# Mutating an antibody Fv against a Planctomycetaceae 8-oxo-dGTP diphosphatase

The antibody covers a broad patch of this Planctomycetaceae 8-oxo-dGTP diphosphatase. The heavy chain (HC) lies over several loops and strands with exposed aliphatic and aromatic side chains, while the light chain (LC) mostly meets helices that mix small hydrophobic residues with charged ones. However plausible they look, all structures and binding effects here are computed, not measured.

Target sequence: MQIIGISLVEHENCYVVGIRPEGAVLAGFAEFPGGKQLLPESTSETAVRECREETGLQVEALRLLHQEQFTYEHGEVLLDFWQCKLVDGQSPDSLQAPWKWIPRNELDSYSFPPANAVVLEQIRISTPVD

Starting Fv: VH: QVQLVQSGAEVKKPGSSVKVSCKASGGTLNIYGLSWVRQAPGQGLEWMGGIEFIYGLTNYAQKFQGRVTITADESTSTAYMELSSLRSEDTAVYYCARPPYGTPHQPGKAIWGQGTMVTVSS VL: DIQMTQSPSTLSASVGDRVTITCRASQSVIRYVAWYQQKPGKAPKLLIYKASRLGSGVPSRFSGSGSGTEFTLTISSLQPDDFATYYCQQLLREPFTFGGGTKVEIK

Predicted starting complex, target first:
């Protein structure tokens, strides 16, 4: 089983998003930071570590928003989507290219892999009281 | 501009196998997320299987499980669909396709191969 | 598997008519529905994706709506070029199933 930790890094109603470069797997699609779990870490630790490695941001995992599981003849893949925030003192401007802060209400304009569909809908229908 | 070009029409006997190729050209290859879809004469579109978006794993519709194999060769920018134990009801046009995607600055596109006719007859 | 039930299977209309084709999903597909036009001997052509977004180069007389389980393709003023078969497809979960198709015949 492959286990993937994904960080949904939110700041001021924007999310950290990358566009996969040409020549890469899923070129042209948007993605959230994440990667394979490296035992003995938890998937929340995976999400935090991959976010730091890929984007330069130090974040705190707050809660598991959604889990996707796919079963294939030759294996299973588990994706854990973690809501994250910047740690105290981390500047949002430290975000490394090519990652971008995308406003929550603009996420629907991007094409993400289908595995992200449920978490994207959860983000879209969430309405702050304010 | 990416195009999907498929191999030519084939005539097969029942019980044999067919392997249809789908080559990406005119741009950077992205064979992940490709689907294989067939259409029997006078019938609708039927999703057969595809290469999963995230890790390139293959998935198949239950109807074809055990008879279909989808593979890819990144060095040649080509995906393949092989269907075994062919029957007369497997006579169809077989398509490879990329699902539609778009960005805020570009309207969405789907890319379909031209189709490959496979005829299964004694 | 998510079943897509498309209706009607055949529809006759005159040039200038407003045409409405529907798809119902057996469970929520959120807004992950595409609509295609297909003419005989040709590959399908994208019209609508994500339920309501117009595909590249598609005339504005085509529109899509819906979310959850109910989806509609509308042609606001049917043109002679719109004689074709139309398909919906859900793109939330594999297998990415299609509706059964709607053949639009121009009277």
């Amino acid at each position: 089983m492959q286990i993937i930790g994904i960080s949904l890094v939110e700041h001021e109603n924007c999310y950290v998003v990358g566009i996969r470069p040409e020549g890469a797997v899923l070129a042209g699609f948007a993605e959230f930071p994440g990667g394979k779990q490296l035992l003995p870490e938890s998937t929340s630790e995976t999400a935090v570590r991959e976010c730091r490695e890929e984007t330069g941001l130090q974040v705190e995992a707050l809660r598991l928003l959604h889990q996707e599981q796919f079963t294939y003849e030759h294996g299973e893949v588990l994706l854990d989507f973690w809501q994250c925030k910047l740690v105290d003192g981390q500047s949002p401007d430290s975000l490394q290219a090519p990652w971008k802060w995308i406003p929550r209400n603009e996420l629907d304009s991007y094409s993400f892999p289908p595995a992200n569909a449920v978490v994207l809908e959860q983000i879209r229908i969430s309405t702050p009281v304010d | 501009q990416v195009q999907l070009v498929q191999s030519g029409a084939e005539v097969k006997k029942p019980g044999s196998s067919v392997k249809v190729s789908c080559k990406a050209s005119g741009g950077t290859l992205n064979i992940y997320g490709l689907s294989w879809v067939r259409q029997a004469p006078g019938q609708g579109l039927e999703w057969m299987g595809g290469i999963e978006f995230i890790y390139g794993l293959t998935n198949y519709a239950q109807k074809f499980q055990g008879r279909v194999t989808i593979t890819a060769d990144e060095s040649t920018s080509t995906a393949y669909m092989e269907l075994s134990s062919l029957r007369s009801e497997d006579t169809a046009v077989y398509y490879c396709a990329r699902p539609p995607y778009g960005t805020p600055h570009q309207p969405g596109k789907a890319i379909w191969g031209q189709g490959t006719m496979v005829t299964v007859s004694s | 598997d998510i079943q897509m039930t498309q209706s009607p299977s055949t529809l006759s209309a005159s040039v200038g008519d407003r045409v409405t084709i529907t798809c119902r999903a057996s469970q929520s597909v959120i807004r992950y529905v595409a609509w295609y036009q297909q003419k005989p001997g040709k590959a399908p052509k994208l019209l609508i994706y994500k339920a309501s977004r117009l595909g590249s180069g598609v005339p504005s007389r085509f529109s899509g709506s819906g979310s959850g389980t109910e989806f509609t393709l509308t042609i606001s003023s049917l043109q002679p070029d719109d004689f074709a078969t139309y398909y919906c497809q859900q793109l939330l979960r594999e297998p990415f199933t299609f509706g059964g198709g709607t053949k639009v015949e121009i009277k």

Numbering is sequential along each chain. Antibody residues are marked HC or LC, and unmarked residues belong to the target. Each mutant is built on the best design so far and compared with it.

## 1. HC I54M/G102L and LC K50H

All told, this mutant is predicted to bind much more weakly. It has no reliable docked structure, so only the old contacts offer clues. HC I54 rests against A115, HC G102 hydrogen-bonds through its backbone to S111, and LC K50 bonds to the backbone of D108 and Y110. Leucine may crowd the close approach to S111, and histidine may lack lysine's reach.

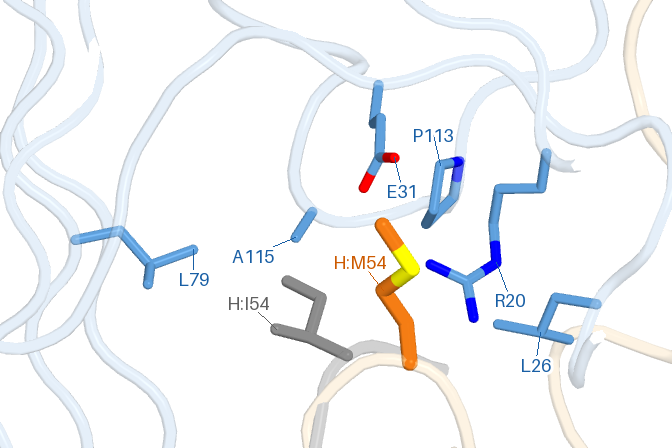
HC I54M near L26, P113 and A115, with the old side chain gray, the new one orange and target residues blue. In every panel, a dashed line is a polar contact in that particular model; the text counts only contacts that most of the models share.

## 2. HC Y55F/G102T and LC L92Y

Predicted binding after these mutations is sharply reduced, and the complex cannot be modelled with confidence. Phenylalanine keeps the ring that HC Y55 lays against I4 and V77, whereas tyrosine adds bulk where LC L92 only grazes P114 and A117. As in mutant 1, HC G102 gains a side chain, which makes it a suspect without proving it responsible.

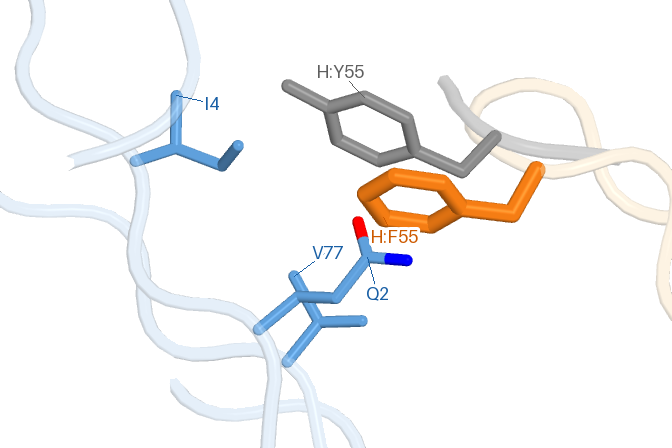
HC Y55F beside Q2, I4 and V77.

## 3. HC N30I/Y32F/N59A/R98Y

The expected effect of this set is far weaker binding, with no dependable placement of the Fv. In CDR-H1, HC N30 hydrogen-bonds to the L26 backbone and HC Y32 leans on V25. HC N59 and R98 make only marginal contact. Isoleucine has no polar side-chain group to offer L26, one possible cost among several.

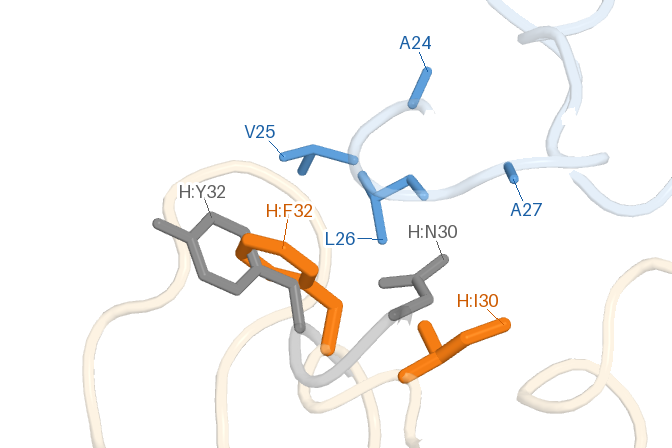
HC Y32F/N30I next to A24, V25, L26 and A27.

## 4. HC N30L/Y101F and LC I30L

Overall, this mutant is predicted to bind far less well, and its docking is unresolved. HC N30 again loses its amide. The other mutations look mild: HC Y101 keeps a ring for F29, and LC I30 only changes its branching beside A117, V118 and E121. The repeat at HC 30 suggests that a polar residue suits that loop.

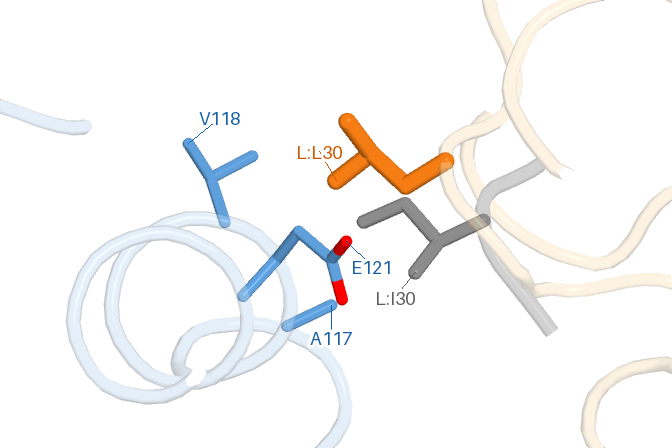
LC I30L against A117, V118 and E121.

## 5. HC Y55E and LC Y32K/K50R/R53G

Modelled binding after these mutations drops steeply, leaving no trustworthy binding geometry. Charges replace two aromatic rings on hydrophobic ground, HC Y55 at I4 and V77 and LC Y32 at A117. Glycine also removes the salt bridge from LC R53 to D108, and arginine alters the group that LC K50 presents to the target backbone. Any of these could hurt.

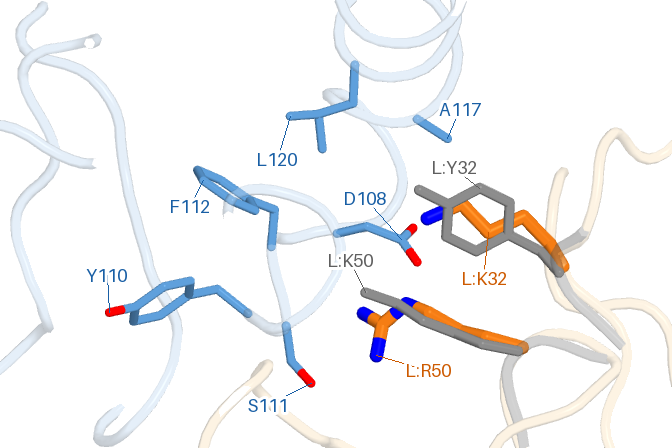
LC K50R/Y32K near D108, Y110 and A117, with the mutant laid onto the earlier design's pose.

## 6. HC F53N

The predicted effect of HC F53N is stronger binding. The phenylalanine in CDR-H2 sits among L26, F29, P113 and P114, while the asparagine lies against Y72 and hydrogen-bonds to it. HC N30 now bonds to the G23 backbone and meets A24 and V25, giving up its close fit with L26, and HC I54 leaves A115.

Losing a ring from a hydrophobic site sounds costly, but the smaller residue may let the HC loops settle more comfortably. This becomes the best design so far.

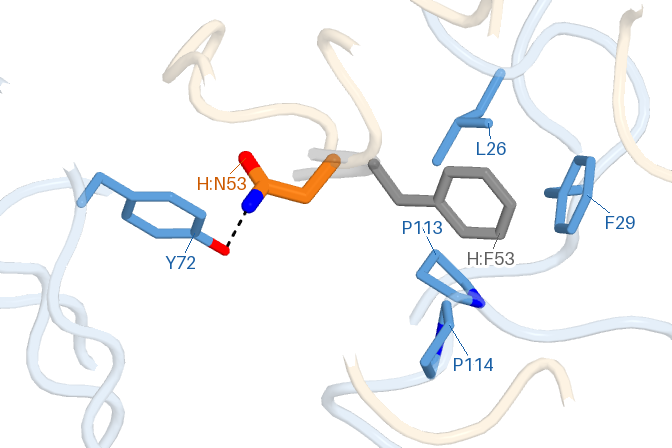
HC F53N with L26, F29, Y72, P113 and P114.

## 7. HC P100M and LC I30F/L91W

Taken together, these mutations are predicted to strengthen binding. LC F30 adds V118 to the contacts isoleucine makes with A117 and E121. LC W91 reaches F29 and P114, where leucine only skims P114. HC M100, like the proline, hardly meets F29.

Elsewhere, HC T28 meets E22, HC P99 meets L26, and LC Y32 bonds to the F112 backbone. Fuller hydrophobic coverage is a plausible explanation, though no single mutation can be credited. All three are carried forward.

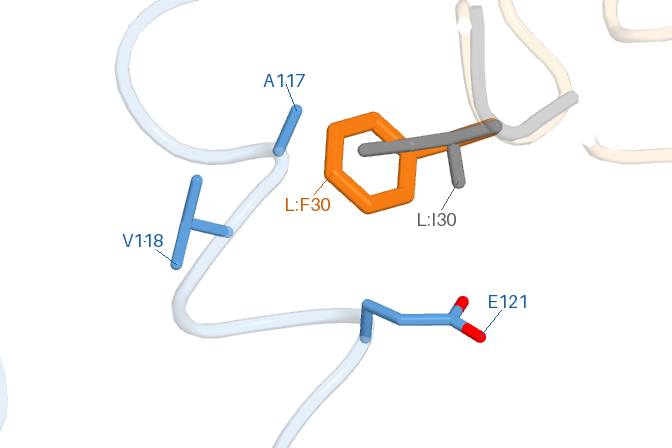
LC I30F against A117, V118 and E121.

## 8. HC L34I/T58A/T103N

Predicted binding after these mutations is essentially unchanged. HC 34 has no lasting target contact with either side chain, and HC N103 lies against Y110 as the threonine does. HC A58 loses the backbone hydrogen bond to E73, and contacts with E22, G23 and L26 lapse elsewhere, apparently at little net cost. The mutant is not kept.

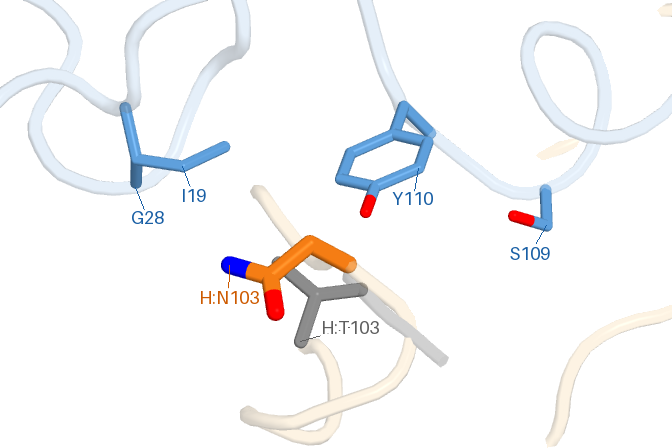
HC T103N near G28, S109 and Y110.

## 9. HC T28Y/L57W and LC F30R/Y32W

The expected effect here is much weaker binding, with no credible docked model. Larger rings replace HC T28 at E22, HC L57 at Y72 and LC Y32 at P114 and A117, so crowding is possible. Tryptophan also lacks the hydroxyl available to bond with F112. LC R30 could pair with E121, but brings charge to A117 and V118.

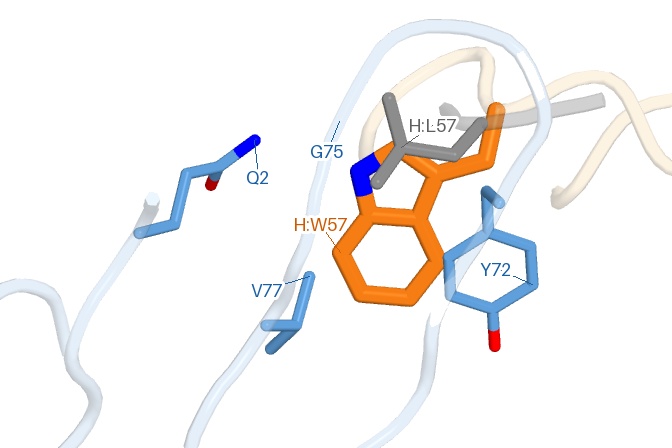
HC L57W near Y72, G75 and V77, with the mutant laid onto the earlier design's pose.

## 10. HC N53L and LC F30W/R31K

All told, this mutant is predicted to bind much more weakly, and its position on the target is uncertain. Leucine makes HC 53 hydrophobic again beside Y72, and tryptophan may be too large for the helix face at A117 and V118. Lysine keeps the charge that LC R31 offers D108, though with shorter reach. These effects cannot be separated.

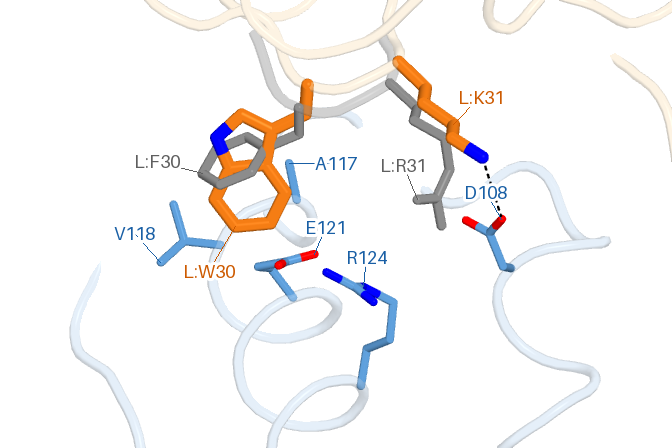
LC F30W/R31K with D108, A117, V118, E121 and R124.

## 11. HC I54N/N59D and LC F30Y/R31T

Computed binding after these mutations is reduced. LC T31 loses the salt bridge to D108 and finds no steady replacement. HC N54 touches P113 instead of isoleucine's partners, R20 and L26, and HC P99 also loses L26. HC D59 stays against Y72, and LC Y30 keeps the helix contacts. The lost charge pair and hydrophobic contacts are the likeliest causes.

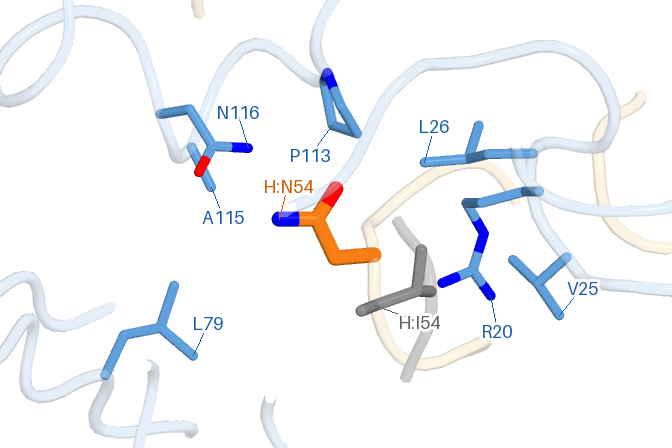
HC I54N near R20, L26 and P113.

## 12. HC N59L and LC Y32F/L92N/R93K

The predicted effect of this set is a large loss of binding, with no convincing arrangement of the complex. LC Y32 loses its hydroxyl near the F112 backbone, and LC R93 becomes a shorter partner for E68. HC N59 turns hydrophobic beside Y72, while LC L92 turns polar near P114 and A117. The old contacts single out no culprit.

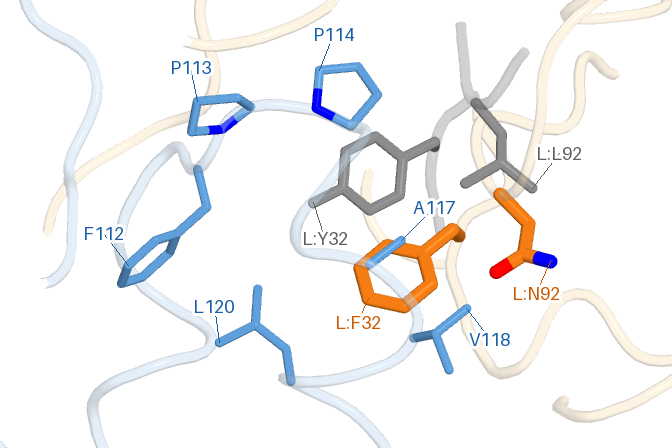
LC Y32F/L92N near F112, P114 and A117.

## 13. HC T58A

On balance, HC T58A is predicted to bind no differently. The backbone hydrogen bond to E73 survives this time, and only the contact between HC N30 and G23 is lost. Because the bond uses main-chain atoms, the threonine side chain seems dispensable. The best design so far stays the same.

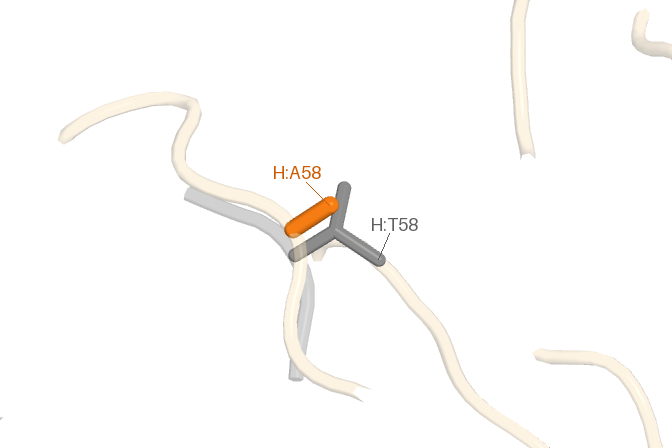
HC T58A, with no target residue close enough to be drawn.

## 14. HC Y101R/T103S and LC F30N

Modelled binding after these mutations is greatly reduced, and no well-defined complex emerges. HC Y101 covers G28 and F29, and LC F30 covers A117, V118 and E121. Charged or polar replacements probably suit these surfaces poorly. Serine also removes a methyl group from HC T103, which lies against Y110.

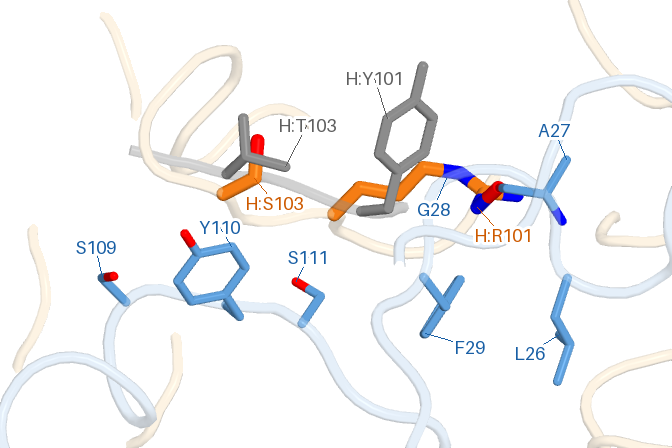
HC Y101R/T103S with G28, F29, S109 and Y110.

## 15. LC R53K

The expected effect of LC R53K is neither stronger nor weaker binding. In this background the CDR-L2 arginine rests on S109, and lysine only brushes D108 and S109. Keeping a positive charge near D108 may be enough, or the contact may simply contribute little. The arginine stays.

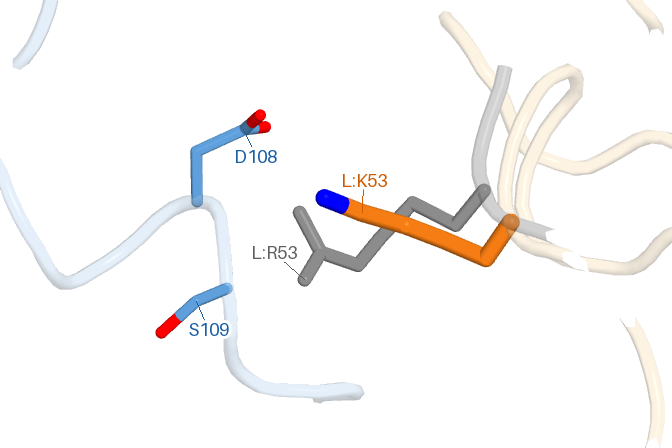
LC R53K beside D108 and S109.

## 16. HC T58A/Y101F/T103N and LC L91's successor, W91S

Altogether, this mutant is predicted to bind more strongly. The HC mutations preserve their contacts: A58 with the E73 backbone, F101 with G28 and F29, and N103 with Y110. LC S91 gives up F29 and only grazes P114.

Elsewhere, HC Y32 meets V25, HC I54 meets P113, and HC N59 bonds to the T71 backbone. HC P99 loses L26, LC F30 loses A117, and LC Y32 loses its bond to F112. Removing tryptophan may let the HC seat better, but that is untested, and HC T58A alone is neutral. All four mutations are carried forward.

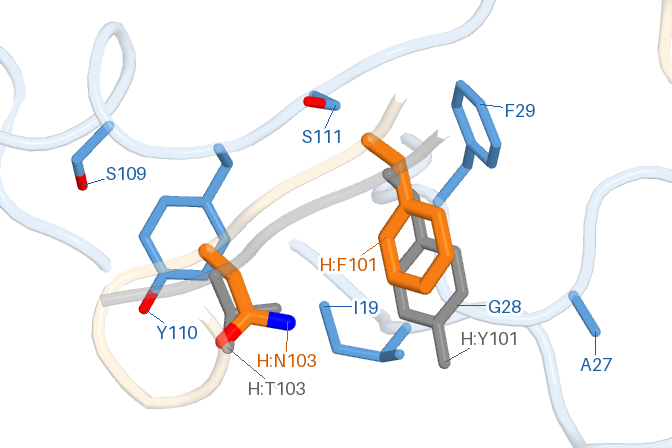
HC Y101F/T103N with G28, F29, S109 and Y110.

## 17. HC Y55G/R98Y/F101Y and LC E94S

Predicted binding after these mutations falls sharply, and the Fv shifts on the target. HC G55 abandons I4, V77 and L79 and barely reaches Q2. HC Y101 keeps F29 but not G28, while HC Y98 and LC S94 lose already faint contacts.

HC N53 moves from Y72 to L26, HC I54 leaves R20 and P113, and HC P104 picks up G28 and F29. Losing the HC Y55 ring plausibly unseats CDR-H2, although it is not tested alone. The mutant is discarded.

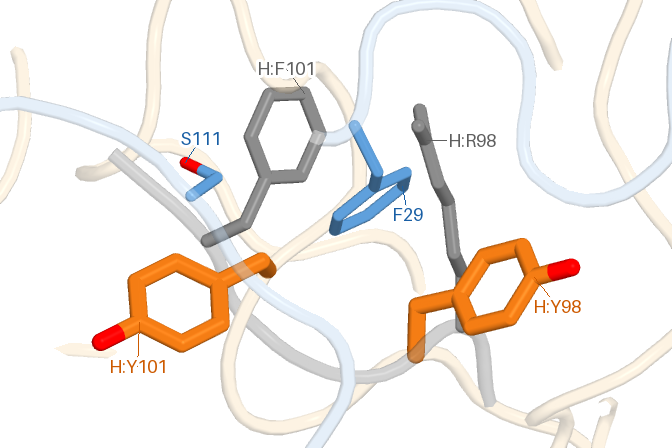
HC F101Y/R98Y near F29 and S111, with the old binder laid onto the new pose.

## The best design

Mutant 16 is the best overall, with a confidently modelled interface and far stronger predicted binding than the start. Relative to the starting Fv, it carries HC F53N/T58A/P100M/Y101F/T103N and LC I30F/L91S.

Final Fv: VH: QVQLVQSGAEVKKPGSSVKVSCKASGGTLNIYGLSWVRQAPGQGLEWMGGIENIYGLANYAQKFQGRVTITADESTSTAYMELSSLRSEDTAVYYCARPMFGNPHQPGKAIWGQGTMVTVSS VL: DIQMTQSPSTLSASVGDRVTITCRASQSVFRYVAWYQQKPGKAPKLLIYKASRLGSGVPSRFSGSGSGTEFTLTISSLQPDDFATYYCQQSLREPFTFGGGTKVEIK

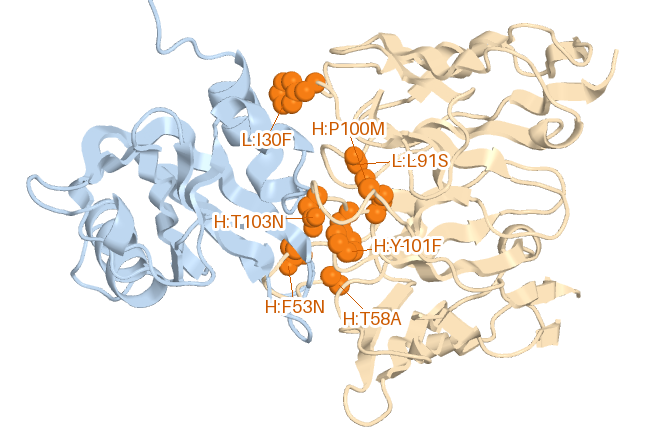
The whole final complex, with the target pale blue, the binder pale orange and side chains that differ from the start as orange spheres.

## What this target wants

On the HC side, the predictions favor asparagine over phenylalanine at HC 53 beside Y72, the only gain traced to a single mutation. Most other preferences are inferred from grouped mutations. They point to a ring at HC 55 for I4, V77 and L79, a hydrophobic residue at HC 54, and a ring at HC 101 for G28 and F29. Asparagine at HC 30 and glycine at HC 102 maintain hydrogen bonds to G23 and S111.

On the LC side, the models favor phenylalanine at LC 30 against V118 and E121, with tyrosine at LC 32 over A117. Basic residues suit the rest: LC R31, K50 and R53 around D108, and LC R93 opposite E68. HC 58 tolerates alanine, LC 53 tolerates lysine, and LC 91 need not be large.

The predictions argue against a side chain at HC 102, charge on the hydrophobic patches, and removing the HC 55 ring or the LC 31 charge. They also caution against adding bulk at several interface positions at once.